# Fitting a nanobody to the strands of a PqqD family protein

Exposed beta strands pose a mixed chemical problem. On this PqqD family protein from Emticicia, oily and aromatic side chains lie beside charged residues and polar backbone groups. A binder has to cover the greasy surface while making up for any hydrogen bonds to water that it displaces.

Target sequence: MYAINENRILLTELGDEGILFDLQTNDYVSLNETLFKIMKGIEQGNNIDAIIEQLCNEFQVSEADCRADVNLALTELEAKTYIVKCVS

Starting nanobody: QVQLVESGGGSVQAGGSLRLSCAASGYTSGIIVVAWFRQAPGKGDERVAVILIPDSKANYADSVKGRFTISQDNAKNTVYLQMNSLKPEDTALYYCASMDRNTGPTYFQNWGQGTQVTVSS

Structure prediction before any mutation:
Amino acid sequence: MYAINENRILLTELGDEGILFDLQTNDYVSLNETLFKIMKGIEQGNNIDAIIEQLCNEFQVSEADCRADVNLALTELEAKTYIVKCVS
Amino acid sequence: QVQLVESGGGSVQAGGSLRLSCAASGYTSGIIVVAWFRQAPGKGDERVAVILIPDSKANYADSVKGRFTISQDNAKNTVYLQMNSLKPEDTALYYCASMDRNTGPTYFQNWGQGTQVTVSS
């Protein structure tokens, strides 16, 4: 389970995509539709399996491919400290 | 092209309040982030507050949390900084800056001239 790192970023929607503002660098990052939906799902408290199911249905891709892409994105986001693991 | 003009600065005793305004003019429809910075004499710049224009999400420096509030009035193209419980260490030149949503630069492109805030003990 992940949560948005509110000490590092602010997230907002811009059309079908999003932006994040990096509070440490004073820069923004554009998020494509897929990445924004991952981050929005995390912000809403959805578990990763629910996010993967939503993306697979929406983009008509296999569960295996979608899971691989989501896990890669999560690894990169966590490395940048944009998201953090929650303790259950 | 965006122009930012600050107002509302002045002198106040410790414990007092001021409200700063950052009025935007020109090509304002692309603004996506506005922040307030301050520069005290002999110190570097500090971002005290930031607001995301699309949804008004905000964040504050630890030094001002609970005392300062950033807000926006989109009809007036204006961002405000409400400063309560002011302290002498809040004395600084306060200035606003903005980012456009264009994908070229990802840093603050537009800067105001600033408004002085002086807090006496």

Each design adds mutations to the working design, the best one so far. The structures and binding effects all come from computation rather than experiment. Numbering is sequential along each chain, not an antibody scheme. Target residues are labelled as such, and all others belong to the nanobody, whose binding loops are CDR1, CDR2 and CDR3.

## The polar contacts and their neighbours

What does Lys57Ile do in CDR2?

Prediction: Binding is about the same, and Lys57 stays. The lysine hydrogen-bonds to the backbone of target Leu11 and forms a salt bridge with target Glu43, but sits near the like-charged target Lys40. Isoleucine exchanges all this for packing against target Leu10, apparently an even trade.

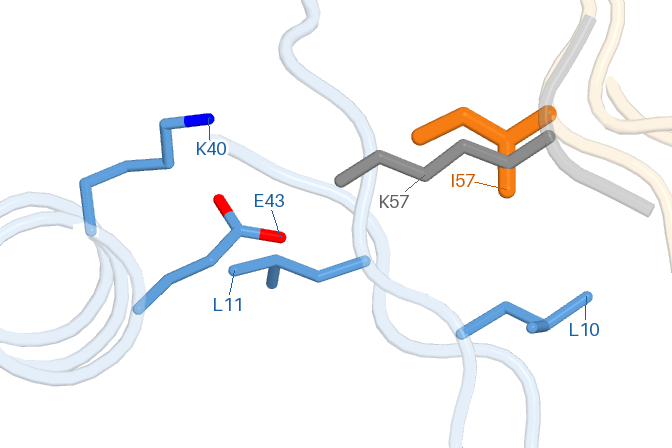
Lys57Ile beside target Leu10, Leu11, Lys40 and Glu43, with the old side chain gray, the new one orange and target residues blue. In every panel, a dashed line is a polar contact in that particular model; only those that persist from model to model count as bonds in the text.

What about replacing prolines in CDR2 and CDR3, with Pro54Leu and Pro105Thr?

Prediction: There is no real change, and neither is kept. Position 54 shifts its contact from target Thr12 to target Leu14, while position 105 only grazes target Tyr28 either way.

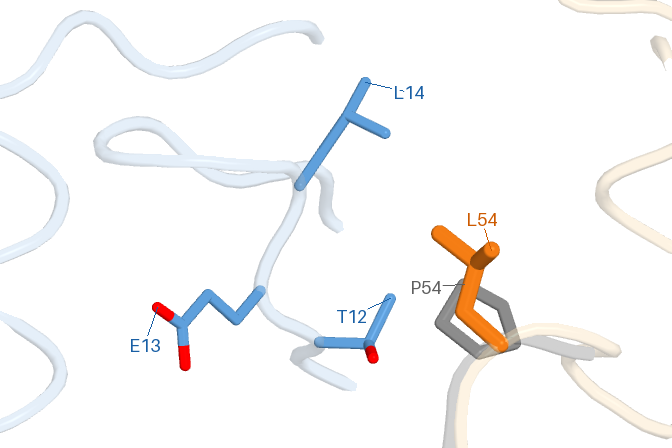
Pro54Leu with target Thr12, Glu13 and Leu14.

How do Asp55Leu in CDR2 and Thr106Leu in CDR3 fare?

Prediction: This design is predicted to bind worse. Both leucines touch the target, but Asp55's hydrogen bond to target Thr12 goes, as does the backbone pairing of position 106 with target Tyr28. A new bond from Pro54's backbone to target Thr12 seems too little compensation.

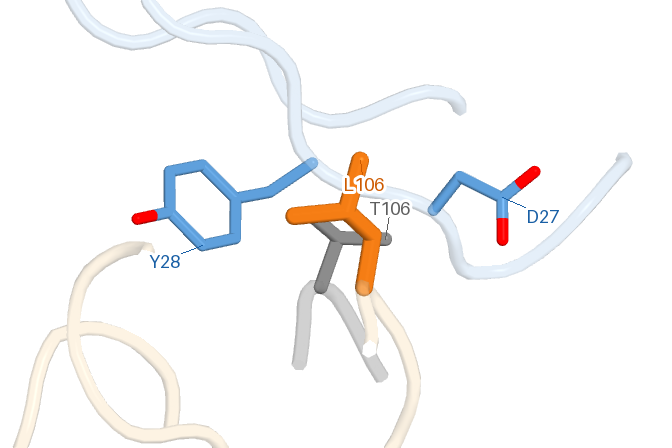
Thr106Leu with target Asp27 and Tyr28.

What if Lys57Glu reverses a charge in CDR2?

Prediction: The result is a predicted loss. Like isoleucine, glutamate gives up the lysine's contacts and rests on target Leu10. Since isoleucine is tolerated, the likely cost is the negative charge, in a region that includes target Glu43.

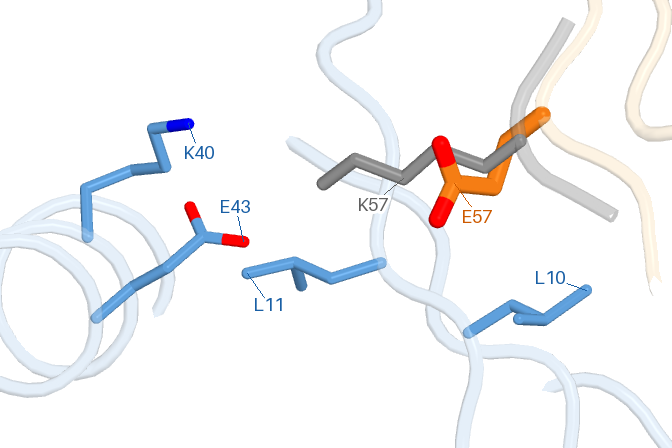
Lys57Glu with target Leu10, Leu11, Lys40 and Glu43.

## The patch around target Leu10 and Phe21

What happens with Val33Trp, Leu52Tyr and Tyr107Arg, one in each loop?

Prediction: Together they are predicted to bind worse. Val33 touches target Phe21, and tryptophan also reaches target Leu10, Thr12 and Tyr28. However, Tyr52 abandons leucine's hold on target Leu10 and Phe21 and bonds to the backbone of target Glu13, while Asp55 loses its bond to target Thr12. Position 107 stays peripheral. The large rings may disrupt more than they add.

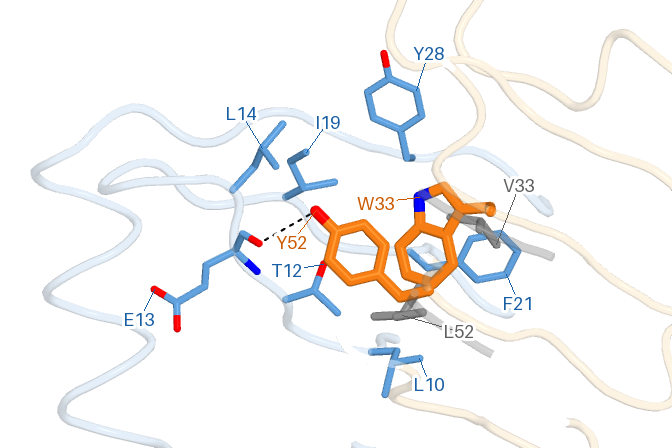
Leu52Tyr and Val33Trp with target Leu10, Thr12, Glu13, Phe21 and Tyr28.

Does Ala58Ser, which adds a hydroxyl in CDR2, matter?

Prediction: Binding is essentially unchanged, so alanine remains. Either residue merely brushes target Leu10, and the hydroxyl finds no partner on the target.

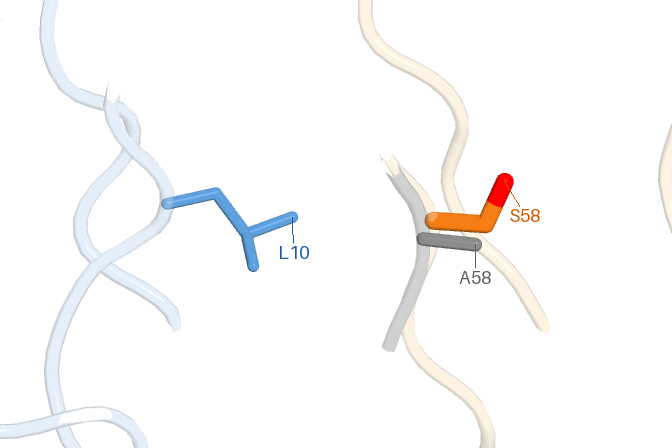
Ala58Ser next to target Leu10.

What comes of Leu52Trp in CDR2 with Pro105Asn in CDR3?

Prediction: A large loss is predicted, and the nanobody can no longer be placed reliably. Leu52 nestles against target Leu10, Thr12 and Phe21, whereas Pro105 hardly meets the target. Tryptophan's bulk is therefore the likelier cause, though this design cannot separate the two.

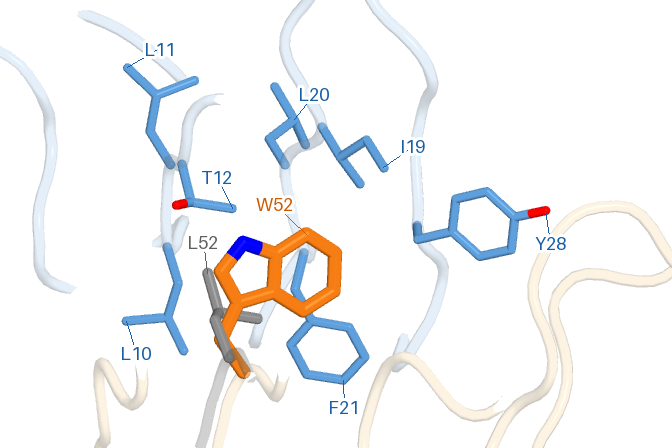
Leu52Trp with target Leu10, Thr12, Ile19 and Phe21.

How does the site take the more polar pair Val33Thr and Met99Lys?

Prediction: The design is predicted to bind far worse, with no trustworthy bound structure. Val33 in CDR1 and Met99 in CDR3 both cover target Phe21, and Met99 also meets target Asp27 and Tyr28. Burying a hydroxyl and a charge against these rings is probably costly.

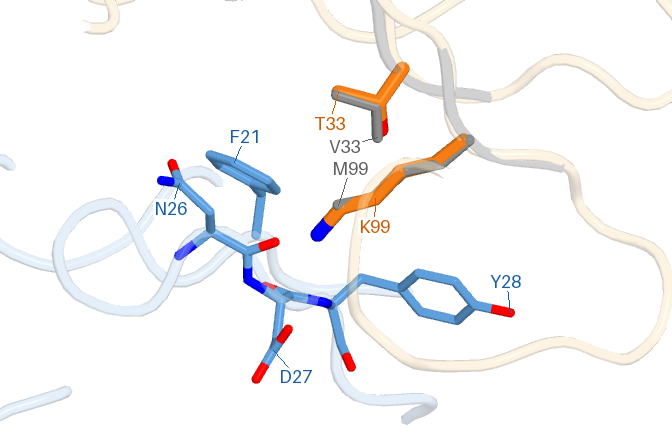
Met99Lys and Val33Thr laid onto the working design's pose, with target Phe21, Asn26, Asp27 and Tyr28.

What does Leu52Tyr do alone?

Prediction: It brings a large predicted loss and leaves the binding orientation uncertain. A rigid, polar-tipped ring seems a poor fit for leucine's place against target Leu10 and Phe21. The loss is milder alongside Val33Trp and Tyr107Arg, so the surroundings appear to matter too.

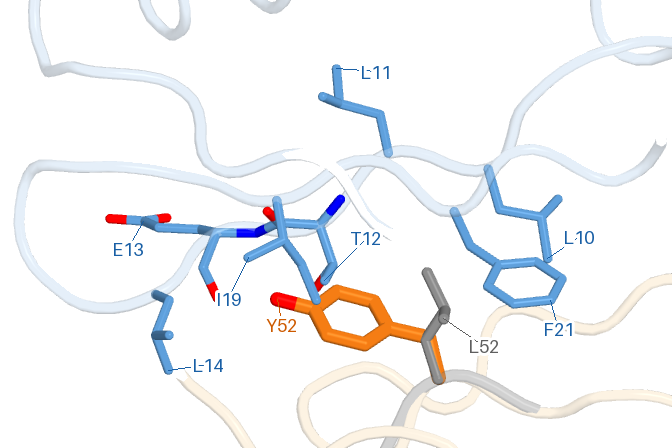
Leu52Tyr laid onto the working design's pose, with target Leu10, Thr12, Glu13 and Phe21.

What about Asn59Thr in CDR2 with Phe108Tyr in CDR3?

Prediction: This pair is predicted to bind far worse, and no dependable complex emerges. Asn59 lies against target Leu10 and Leu23, and Phe108 against target Phe21 and Asn26. Threonine's branch or tyrosine's hydroxyl might not fit, but there are no reliable new contacts to show which.

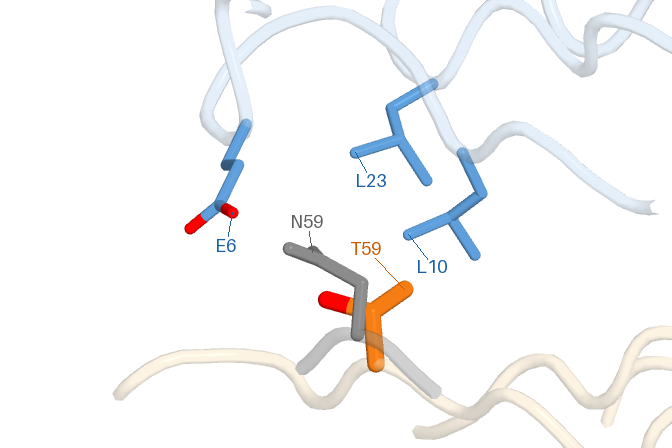
Asn59Thr with target Glu6, Leu10 and Leu23.

## CDR3 and the strand around target Tyr28

What if Pro54Leu and Pro105Thr return, joined by Tyr107Ser?

Prediction: The trio is predicted to bind better and becomes the working design. Leu54 again moves from target Thr12 to Leu14, and Thr105 stays marginal. Because that pair alone is neutral, Tyr107Ser appears to make the difference in this setting. The contacts do not explain why, since tyrosine and serine both just skim target Asn26 and Asp27.

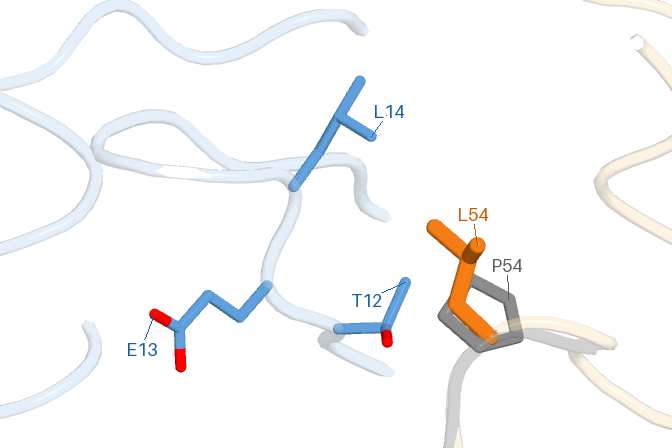
Pro54Leu beside target Thr12, Glu13 and Leu14.

How does Met99Ile fare in CDR3?

Prediction: It gives a predicted gain and is carried forward. Isoleucine keeps methionine's packing on target Phe21 and Tyr28 but leaves target Asp27, and Asn102 loses its backbone hydrogen bond to target Tyr28. A compact, less flexible hydrophobic side chain may suit these rings well enough to outweigh that.

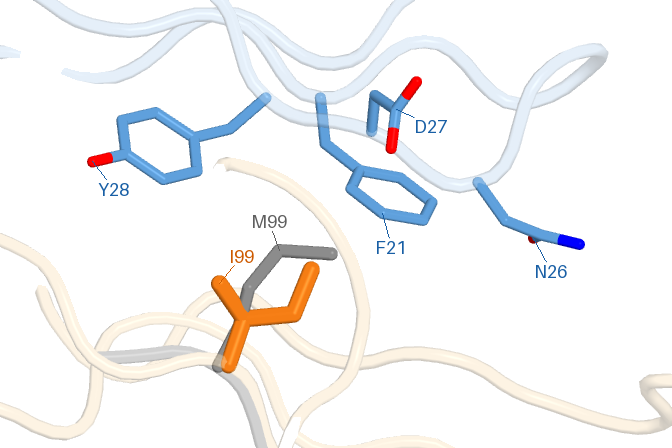
Met99Ile with target Phe21, Asn26, Asp27 and Tyr28.

## Across the face, from target Thr12 to Tyr28

What do Leu52Phe and Asn59Gly do together in CDR2?

Prediction: They are predicted to bind worse. Phenylalanine keeps leucine's partners and adds target Leu11, Ile19 and Leu20. Glycine, though, all but lets go of target Leu10 and Leu23, while Ile32 stops packing on target Ile19 and Arg47 on target Leu23. Crowding by the ring or the missing Asn59 side chain could each be responsible.

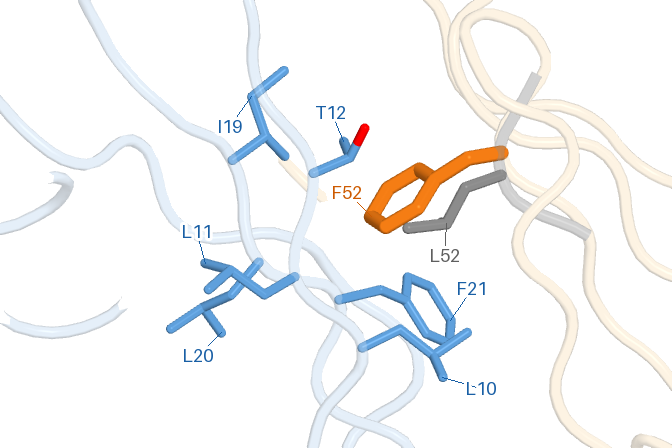
Leu52Phe with target Leu10, Leu11, Thr12, Ile19, Leu20 and Phe21.

What if Val33Ile enlarges one side chain while Leu54Ala trims another?

Prediction: Binding holds about level, and neither is adopted. Ile33 covers target Phe21 as valine does. Ala54 falls short of target Leu14, while Asn102 regains its bond to target Tyr28. These shifts may be small or may cancel.

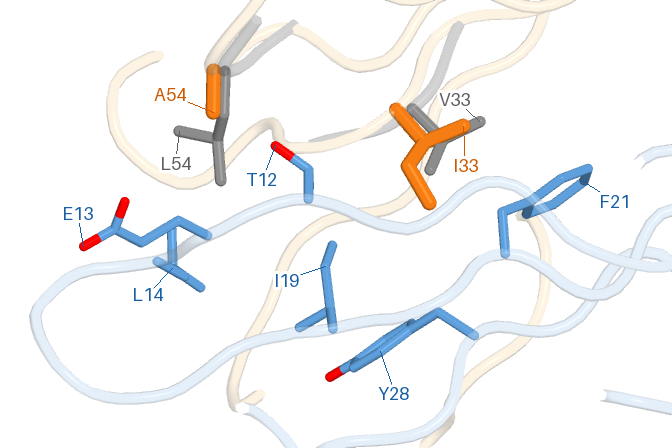
Leu54Ala and Val33Ile with target Thr12, Glu13, Leu14 and Phe21.

How do Ile32Val, Leu54Phe and Thr106Arg, spread over the three loops, turn out?

Prediction: The predicted loss is large. Val32 keeps target Tyr28 but loses target Ile19, which Phe54 now touches along with target Leu14. Arg106 preserves the backbone pairing with target Tyr28, and Ser107 gains a hydrogen bond to target Asp27. These contacts do not account for so steep a drop.

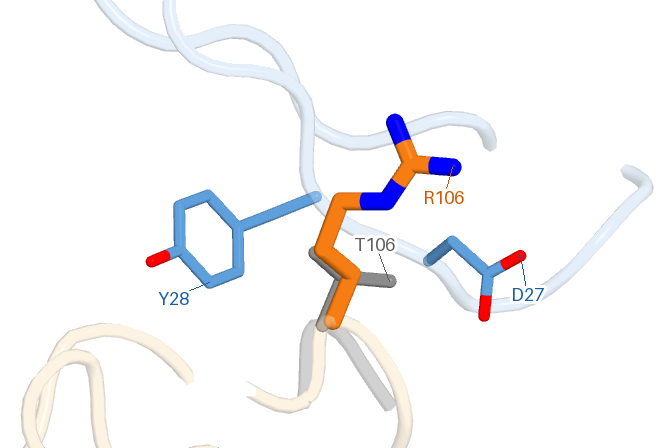
Thr106Arg with target Asp27 and Tyr28.

What about Leu52Ile in CDR2 with Arg101Leu in CDR3?

Prediction: This design is predicted to bind better, and both mutations join the working design. Ile52 retains target Leu10, Thr12 and Phe21, while position 101 moves from target Leu14 onto target Tyr28. Asp55 also packs against target Thr12, and Asn102's bond to target Tyr28 returns. Nonpolar cover for that ring plausibly helps, but neither mutation is tested alone.

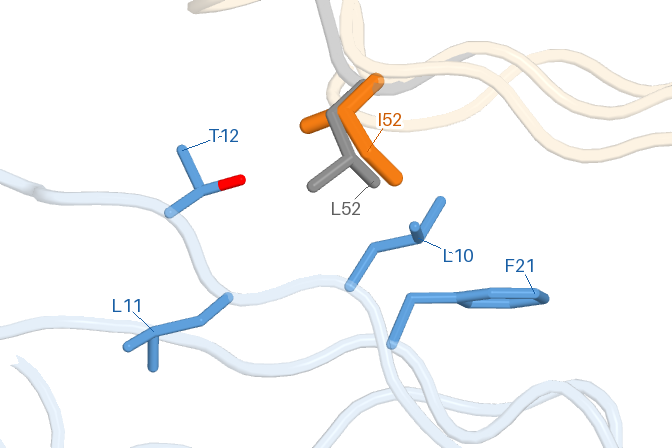
Leu52Ile with target Leu10, Leu11, Thr12 and Phe21.

What follows from Leu54Ser and Lys57Pro in CDR2?

Prediction: A loss is predicted. Leu54, which now rests on target Thr12, gives way to a serine that hydrogen-bonds to it. Proline forfeits the lysine's bonds to target Leu11 and Glu43 without the packing that isoleucine offers, and it may constrain the loop. Ile32 and Asp55 also lose packing on target Tyr28 and Thr12, respectively.

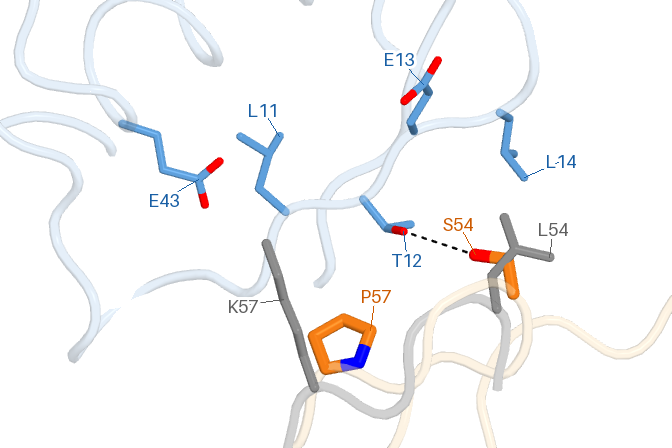
Lys57Pro and Leu54Ser with target Leu11, Thr12 and Glu43.

What is the effect of Asp55Glu in CDR2 with Ile99Val and Leu101Ile in CDR3?

Prediction: The combination is predicted to bind far worse. Glu55 keeps the bond to target Thr12, adds one to the backbone of target Glu13 and pairs with target Lys40, but it approaches the negative charges of target Glu13 and Glu43. Val99 no longer reaches target Phe21. Ile101 adds target Leu14, while Asn102 loses its bond to target Tyr28. Repulsion and poorer ring coverage may both contribute.

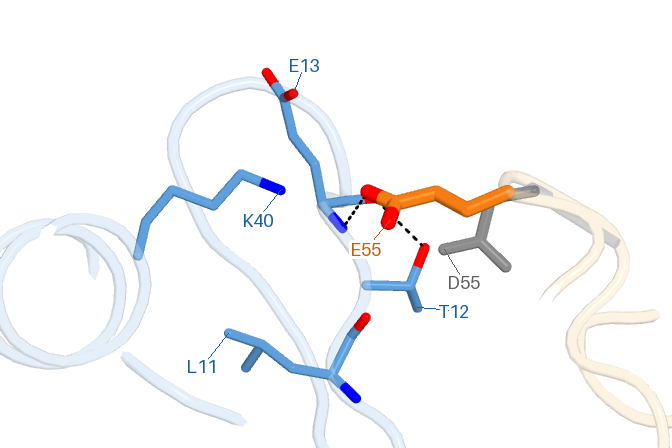
Asp55Glu with target Leu11, Thr12, Glu13 and Lys40.

## The whole interface

The best design overall carries Leu52Ile, Pro54Leu, Met99Ile, Arg101Leu, Pro105Thr and Tyr107Ser. It is predicted to bind far better than the starting nanobody, and its interface is modelled with confidence.

Final sequence: QVQLVESGGGSVQAGGSLRLSCAASGYTSGIIVVAWFRQAPGKGDERVAVIIILDSKANYADSVKGRFTISQDNAKNTVYLQMNSLKPEDTALYYCASIDLNTGTTSFQNWGQGTQVTVSS

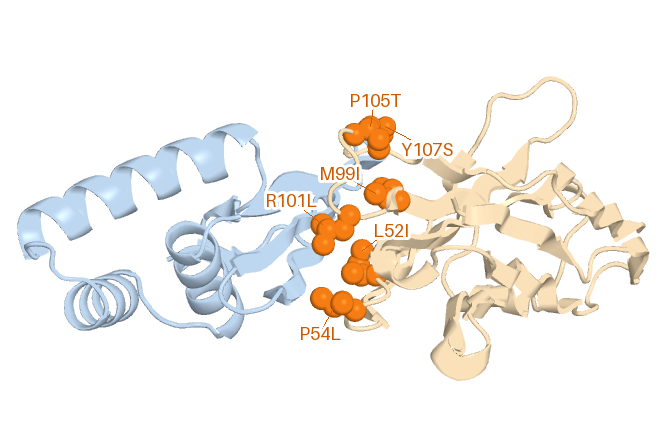
The final complex, with the target pale blue, the nanobody pale orange and side chains that differ from the start as orange spheres.

The predictions favor a hydrophobic centre over target Leu10, Phe21 and Tyr28. Medium-sized aliphatic side chains suit it, with isoleucine at 52 and 99 and leucine at 101, supported by Ile32, Val50, valine or isoleucine at 33, and the ring of Phe108.

Around that centre, the favored design keeps Asp55 bonded to target Thr12, Asn59 against target Leu10 and Leu23, and the backbones of Asn102 and Thr106 bonded to target Tyr28. Framework Arg47, never varied, bonds to target Leu23 and Asn26. Position 57 accepts lysine or isoleucine, positions 54, 58 and 105 show some tolerance, and serine is preferred to tyrosine at 107.

The predictions argue most directly against tyrosine at 52 and glutamate at 57. With less certainty, because the mutations come in groups, they also disfavor other aromatics at 52, a charged or shortened side chain at 99, proline at 57, and the replacements tried for Asp55, Asn59, Thr106 and Phe108. On this surface they appear to reward a close fit more than extra contacts.